# Mutations in an antibody Fv directed against ferrous iron transport protein A

A protein surface built of strands and short loops, with aliphatic side chains interspersed among charged ones, poses a mixed chemical problem. A binder has to cover the nonpolar groups while leaving the neighboring charges and exposed backbone either solvated or paired. Ferrous iron transport protein A from Clostridia presented such a site to an antibody Fv.

Target sequence: MPISMATVGTAYTIKKISGNTEVRSHLKSMGFNEGTEVKLITQLDGDVIIHVKESRVAINKDQARHILV

Starting Fv: VH: QVQLVQSGGGLVKPGGSLRLSCAASGFTFSDSYMSWIRQAPGKGLEWVSDISYNGGYIEYADFVKGRLTISRDNVKNSMYLHMNSLRVEDTAVYYCARGSVKFSVWGQGTLVTVSA VL: EIVMTQSPGTLSLSPGETATLSCRASQMVQSKYLAWYQQRRGQAPRLLIYGASNRKTDTPDRFRGSGSGTDFILTISRLEPEDFAVYYCQYPLSPYSTFGQGTKLEIK

This is the structural model for those sequences.
């Protein structure tokens, strides 16, 4: 499921990063890789805020749908 | 109306403990992230901790890890900060606030004084 | 880690004047998360501006936020006596929440 549909605060492991090469490269540069642990923090004004690699990262809904857990 | 009312501060010696309370009214507490922010006398604002609406996500500032514990009771519409092993540098006004990304509602502040 | 630096530290002005308060981030930040708070003496802070430029419902229109990237400005036109207070900018992804050190707006 996309991380945006996950339970807040529960740790999930990224199973897949979908999308084209540009989308995947961008998400990887922010720390989102297959096998990486993530937690959904909140959703605000079309953005999804995610805890990854000891950081809080905000991405838009279109990007977040590509992070599958 | 929308309100956060704080209690539980006071004077304590170094190494001591306190519990701060924050009671919410006028909004759906169980749908809100809650935070603690502190302000040492004459100094700026410093984020301390936050807790998700169901308690499933909790974060602490590095300077308080292992000494402070945030919790919430959604039946009582209340949030707490359990403070242990207090140091003189923990002396501050402690504010509870609604939110984690921006702080839309603030409590009145509770003074914690740690002094020998 | 992102550091928010406010300037000036203290700004002395008279009622009716315009104040310009600066907040600079050490790295590029997303303006949609930049917030400004006012703290009057003896009171809790209150949210004024969010998303760099959006006024909270109870914020007077003389308060205007602007900026993007690393440089953000709070402009207060036609200063009223109640506007003499300390102002803080805040960014929540630093990687956690971080406030600037504050600008004190004091009456000349």

Every structure and outcome described here was predicted by computation, and none was measured. Fv residues are marked heavy or light and numbered sequentially along each chain, without an antibody numbering scheme. Each mutant was made from the best design so far, the incumbent, and compared with it.

## Light Pro95Gln

Light Pro95 lay in CDR-L3 of the starting Fv, which had no reliable binding mode from which to assign contacts. Replacing it with glutamine was expected to enhance affinity, and the mutant became the incumbent. The glutamine only grazed target Glu54 and Ser55, too little to explain the gain. Removing the proline ring may instead have let the loop adopt a more suitable conformation.

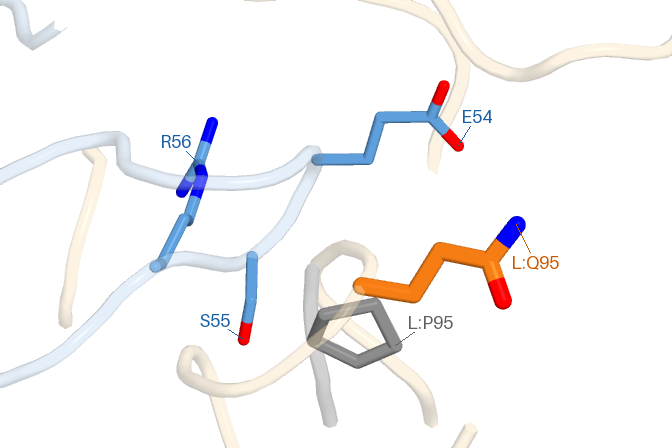
Light Pro95Gln, with the old side chain in gray, the new one in orange, and target Glu54, Ser55 and Arg56 in blue. In every panel, a dashed line is a polar contact in that particular model; only those that persist from model to model count as bonds in the text.

## Light Leu93Ile

Light Leu93, also in CDR-L3, rested against target Ile49. Its exchange for isoleucine was expected to reduce affinity, and leucine was kept. The mutant could not be placed on the target with confidence. Because the two residues are isomers, the likely cause was shape, with isoleucine branching closer to the backbone.

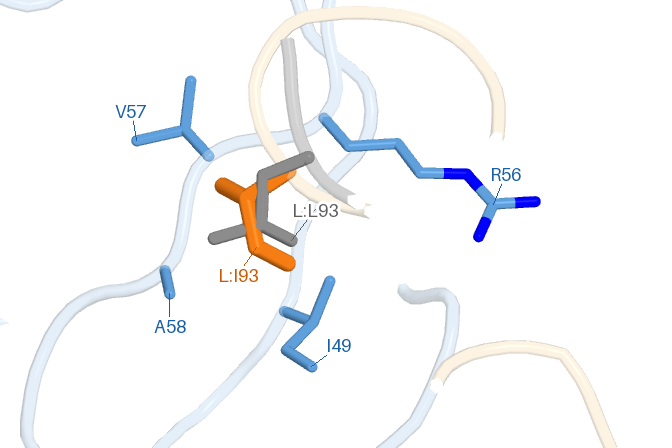
Light Leu93Ile with target Ile49, Arg56, Val57 and Ala58.

## Light Tyr33Asp

In CDR-L1, light Tyr33 hydrogen-bonded to target Asp47 and lay against target Ala58. Aspartate here was expected to reduce affinity greatly, so the incumbent stood. No dependable complex emerged. The mutation probably did harm both by removing the aromatic surface and by bringing a negative charge toward Asp47.

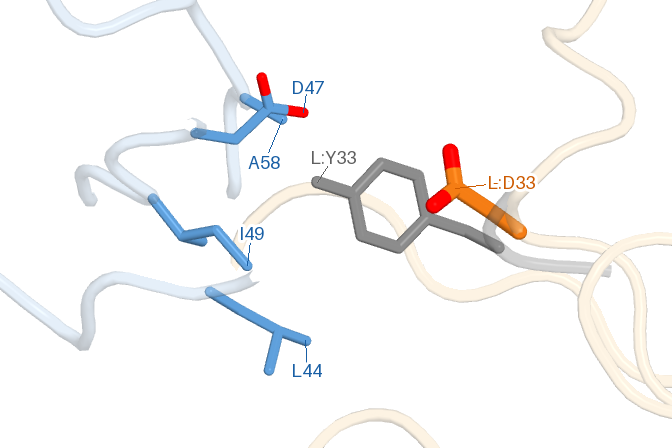
Light Tyr33Asp, overlaid on the earlier design's pose, with target Leu44, Asp47, Ile49 and Ala58.

## Heavy Tyr33Leu

Heavy Tyr33 in CDR-H1 contacted target Ile41 and hydrogen-bonded to its backbone. The leucine mutation was expected to enhance affinity and was carried forward.

Leucine settled against target Thr42. Heavy Asn54 gained packing and a hydrogen bond to the backbone at target Val8, while light Leu93 shifted from target Ile49 to Arg56. Heavy Tyr57 left target Gly9, and heavy Glu59 lost its salt bridge to target Arg56. The smaller side chain may have allowed the whole Fv to seat differently.

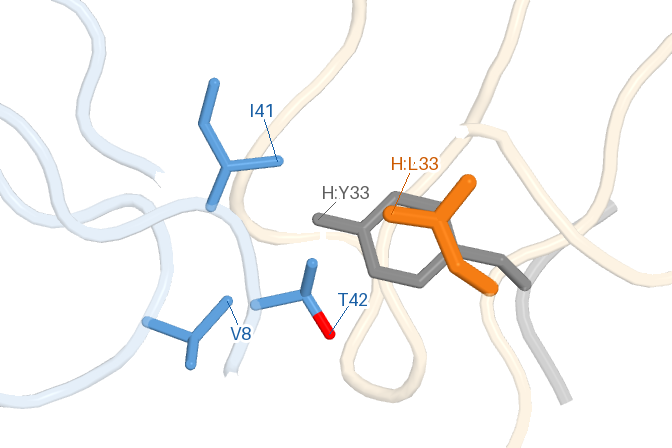
Heavy Tyr33Leu with target Val8, Ile41 and Thr42.

## Light Tyr33Asp, revisited

In the new incumbent, light Tyr33 retained its hydrogen bond to target Asp47 and packed against Asp47, Ile49 and Ala58. Aspartate was again expected to reduce affinity sharply and was discarded. Once more the binding mode was uncertain, suggesting that the heavy-chain change had not relieved the need for this tyrosine.

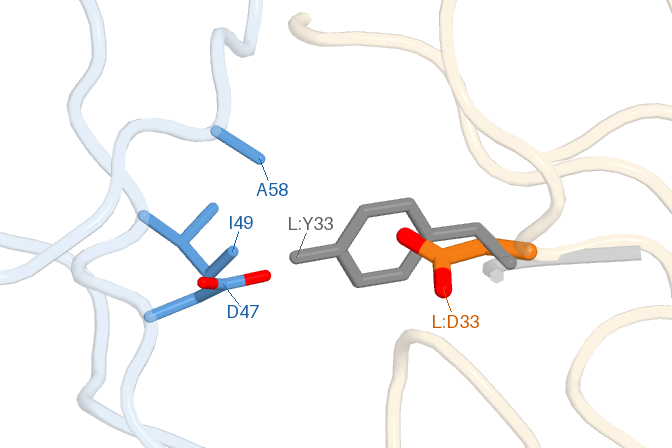
Light Tyr33Asp, superimposed on the earlier design's pose, with target Asp47, Ile49 and Ala58.

## Light Leu93Ala

Light Leu93, now lying against target Arg56, was shortened to alanine. This was expected to reduce affinity severely, and the incumbent remained. The mutant had no well-defined placement on the target. Taken with the isoleucine result, this suggested that both the reach and the shape of leucine mattered.

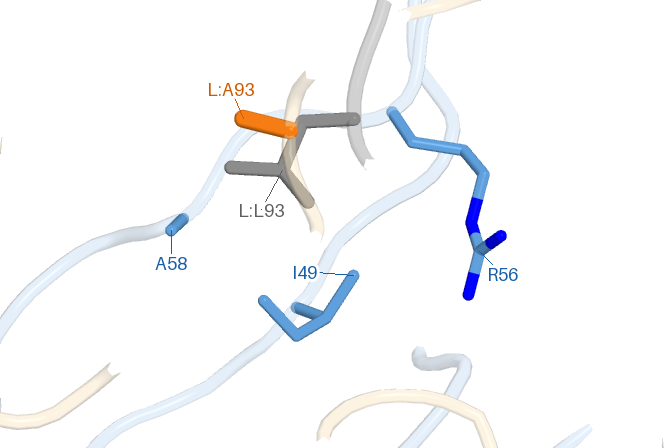
Light Leu93Ala with target Ile49, Arg56 and Ala58.

## Heavy Gly56Glu

Heavy Gly56 in CDR-H2 made only glancing contact with target Val8 and Gly9. Glutamate was expected to reduce affinity and was not retained. It did pack against Gly9, so the contacts offered no clear explanation. One possibility was the cost of partly desolvating a carboxylate that found no partner.

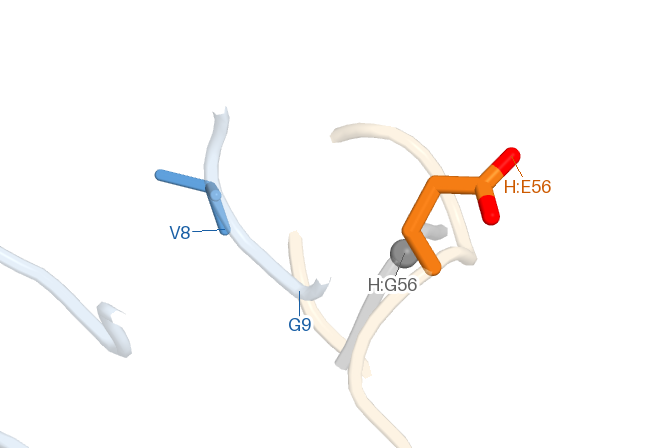
Heavy Gly56Glu with target Val8 and Gly9.

## Heavy Ser100Leu

Heavy Ser100 in CDR-H3 scarcely reached target Arg56. Its replacement by leucine was expected to enhance affinity substantially, making this mutant the incumbent.

The leucine packed against Arg56, which also gained a hydrogen bond to the backbone of light Pro92. Light Leu93 recovered its contact with target Ile49, although packing was lost between heavy Tyr57 and target Lys39 and between light Tyr33 and target Asp47. Arginine has an aliphatic stem as well as a charged tip, and leucine plausibly braced it in a position suited to its polar partners.

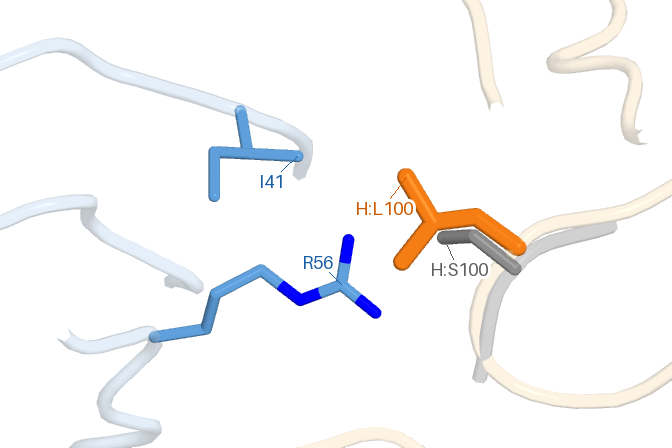
Heavy Ser100Leu with target Ile41 and Arg56.

## Heavy Leu33Ser

Heavy Leu33, in contact with target Thr42, was changed to serine. Affinity was expected to stay about the same, and leucine remained. Serine made no persistent target contact, and heavy Leu100 moved from target Arg56 to Ile41. The earlier gain at this position therefore probably owed more to removing tyrosine than to packing on Thr42.

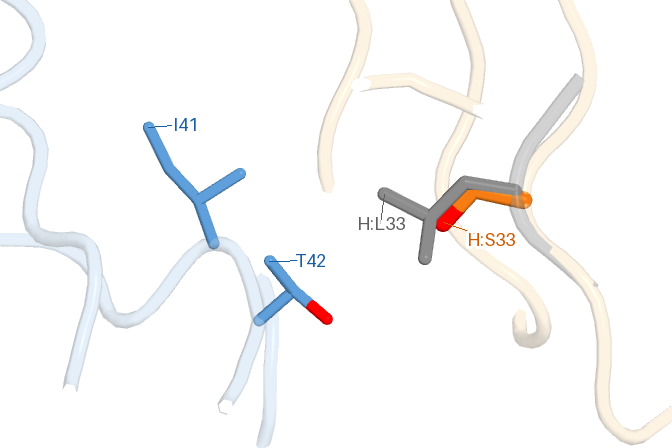
Heavy Leu33Ser with target Ile41 and Thr42.

## Light Ser97Phe

Light Ser97 in CDR-L3 only brushed target Arg56. Introducing phenylalanine was expected to reduce affinity, leaving the incumbent in place. The ring found no stable target contact, while heavy Leu100 parted from target Arg56 and light Leu93 from target Ile49. Its bulk may have disturbed the neighboring loops without adding anything to the interface.

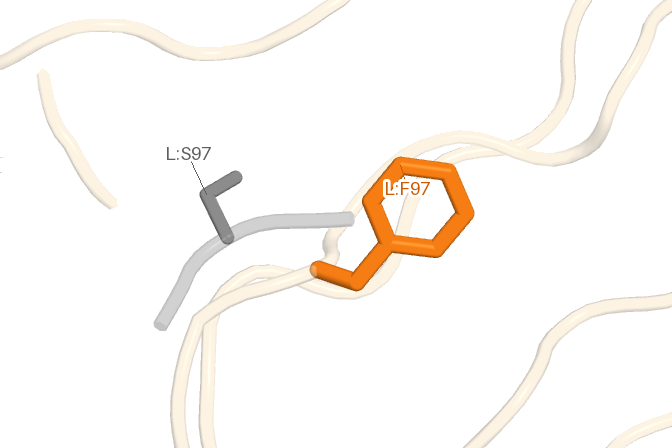
Light Ser97Phe, with the old binder overlaid on the new pose and no target residue near enough to be drawn.

## Heavy Tyr57Trp

Heavy Tyr57 in CDR-H2 covered target Ile41 and His51. Enlarging it to tryptophan was expected to reduce affinity, so tyrosine stayed.

Tryptophan kept both contacts and added target Lys39, and heavy Glu59 regained its salt bridge to target Arg56. However, Arg56 lost its contacts with heavy Leu100 and light Pro92, and light Leu93 left target Ile49. The larger ring appeared to gain local contact at the expense of the arrangement around the arginine.

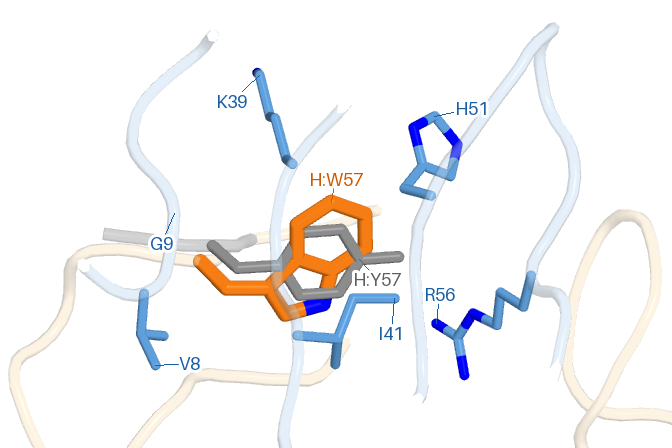
Heavy Tyr57Trp with target residues including Lys39, Ile41, His51 and Arg56.

## Heavy Gly56Asn

Heavy Gly56, still at the fringe of target Val8 and Gly9, was replaced by asparagine. Little change in affinity was expected, and glycine was kept. Asparagine hydrogen-bonded to the Val8 backbone and lay against Gly9, while heavy Glu59 formed a hydrogen bond with target His51. These bonds may merely have repaid the cost of displacing water. Tolerance of a neutral amide suggested that glutamate had suffered from its charge or length.

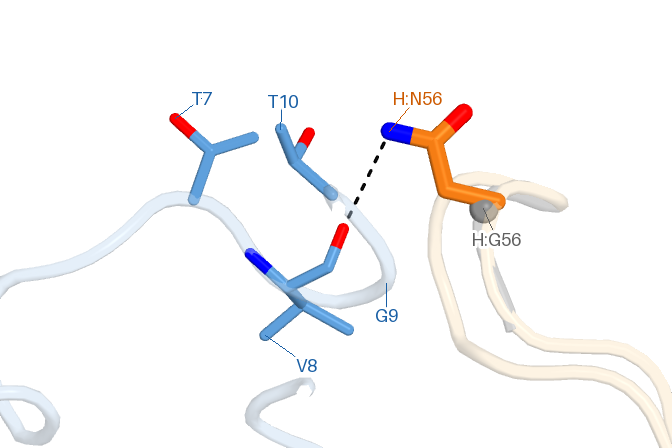
Heavy Gly56Asn with target Thr7, Val8, Gly9 and Thr10.

## Heavy Ser52Gly

Heavy Ser52 in CDR-H2 lightly touched target Val8 and Ile41. Glycine was expected to leave affinity essentially unchanged and was not adopted. It had no lasting target contact, but heavy Tyr53 gained packing and a hydrogen bond with target Thr42, and the heavy Gly56 backbone bonded to target Lys39. Packing of heavy Asn54 on target Val8 and of light Leu93 on target Ile49 disappeared, perhaps offsetting those gains.

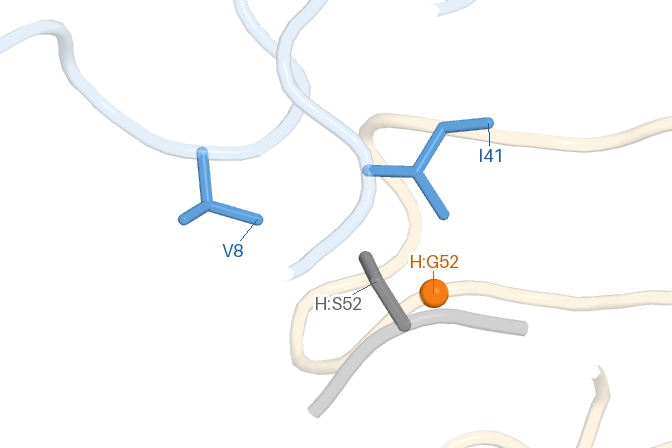
Heavy Ser52Gly with target Val8 and Ile41.

## Light Ser94Gly

Light Ser94 in CDR-L3 shared a backbone-to-backbone hydrogen bond with target Arg56. The glycine mutant was expected to bind about as well as the incumbent, which was retained. The bond survived, although light Leu93 lost contact with target Ile49. The position apparently contributed chiefly through its main chain.

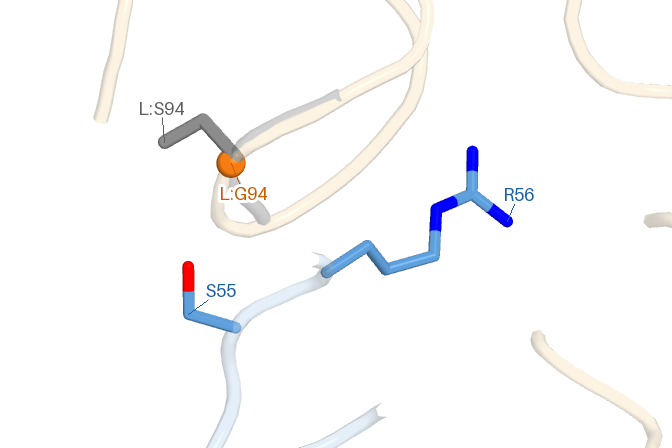
Light Ser94Gly with target Ser55 and Arg56.

## Heavy Leu33Trp

Heavy Leu33, resting on target Thr42, was replaced by tryptophan. The mutation was expected to reduce affinity markedly and was dropped.

The indole contacted target Ile41 and Thr42, heavy Tyr57 reached target Gly9, and heavy Leu100 moved from target Arg56 to Thr42. Heavy Asn54 lost both its hydrogen bond and its packing at target Val8. Those two contacts had also been absent with tyrosine at heavy position 33, suggesting that a large ring there held CDR-H2 out of position.

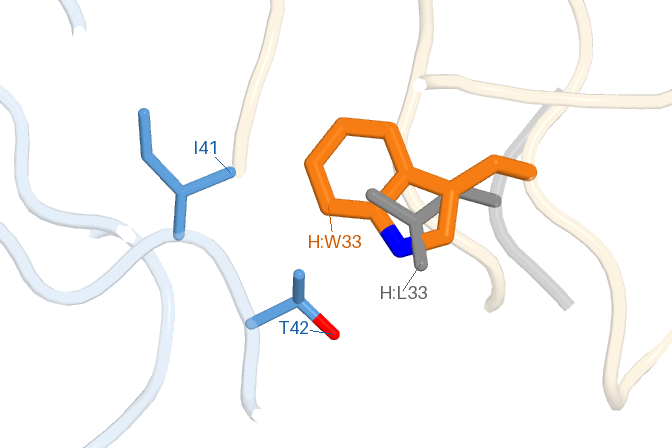
Heavy Leu33Trp with target Ile41 and Thr42.

## Heavy Tyr53Asp

Heavy Tyr53 in CDR-H2 leaned on target Val8. With aspartate in its place, no appreciable change in affinity was expected, and the incumbent stood. Aspartate made only marginal contact with Val8, implying that the ring's packing had contributed little.

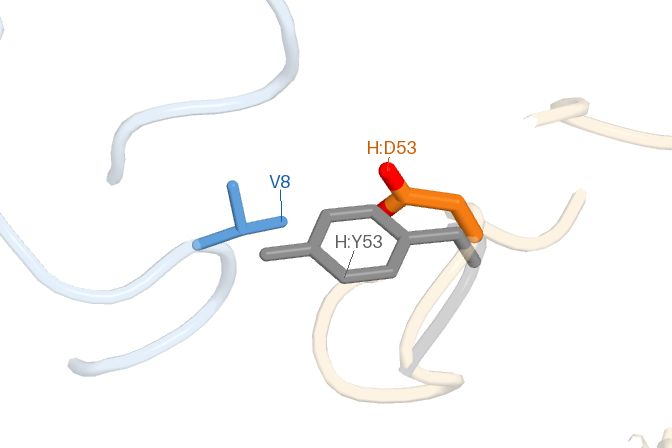
Heavy Tyr53Asp with target Val8.

## The resulting Fv and the preferences of the site

The best design was light Pro95Gln + heavy Tyr33Leu + heavy Ser100Leu. Together these mutations were expected to enhance affinity greatly over the starting Fv, and the interface was predicted with confidence.

Resulting Fv: VH: QVQLVQSGGGLVKPGGSLRLSCAASGFTFSDSLMSWIRQAPGKGLEWVSDISYNGGYIEYADFVKGRLTISRDNVKNSMYLHMNSLRVEDTAVYYCARGLVKFSVWGQGTLVTVSA VL: EIVMTQSPGTLSLSPGETATLSCRASQMVQSKYLAWYQQRRGQAPRLLIYGASNRKTDTPDRFRGSGSGTDFILTISRLEPEDFAVYYCQYPLSQYSTFGQGTKLEIK

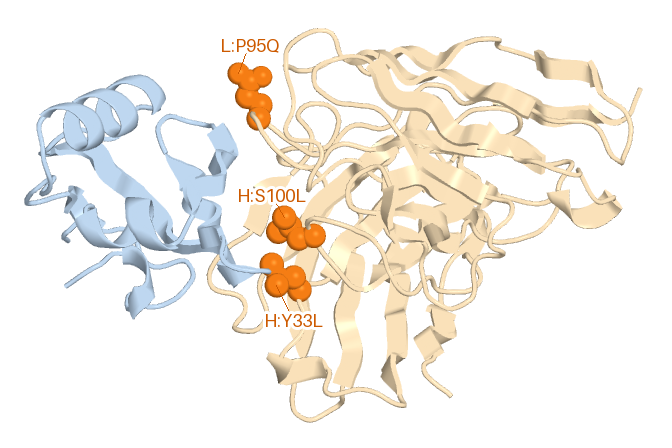
The whole complex, with the target in pale blue, the Fv in pale orange and the side chains that differ from the start as orange spheres.

The predictions favored surrounding target Arg56 with both nonpolar and polar partners. Heavy Leu100 and light Leu93 packed against it, heavy Asp50 supplied a salt bridge, and the backbones of light Pro92 and Ser94 supplied hydrogen bonds. Nearby, glutamine was preferred to proline at light position 95.

Tyrosine was favored at light position 33, bonding to target Asp47 and covering Ile49 and Ala58, and at heavy position 57, over target Ile41 and His51. Heavy Asn54 bonded to target Val8, heavy Val101 covered target Leu44, and light Lys32 engaged target Asp45 and Asp47, although these three, like heavy Asp50, were never varied. Heavy position 33 accepted the modestly sized leucine or serine, while heavy positions 52 and 53 and light position 94 tolerated the substitutions tried.

The predictions disfavored aromatic bulk at heavy position 33 and light position 97, tryptophan at heavy position 57, acidic residues at light position 33 and heavy position 56, and shortened or β-branched replacements for light Leu93.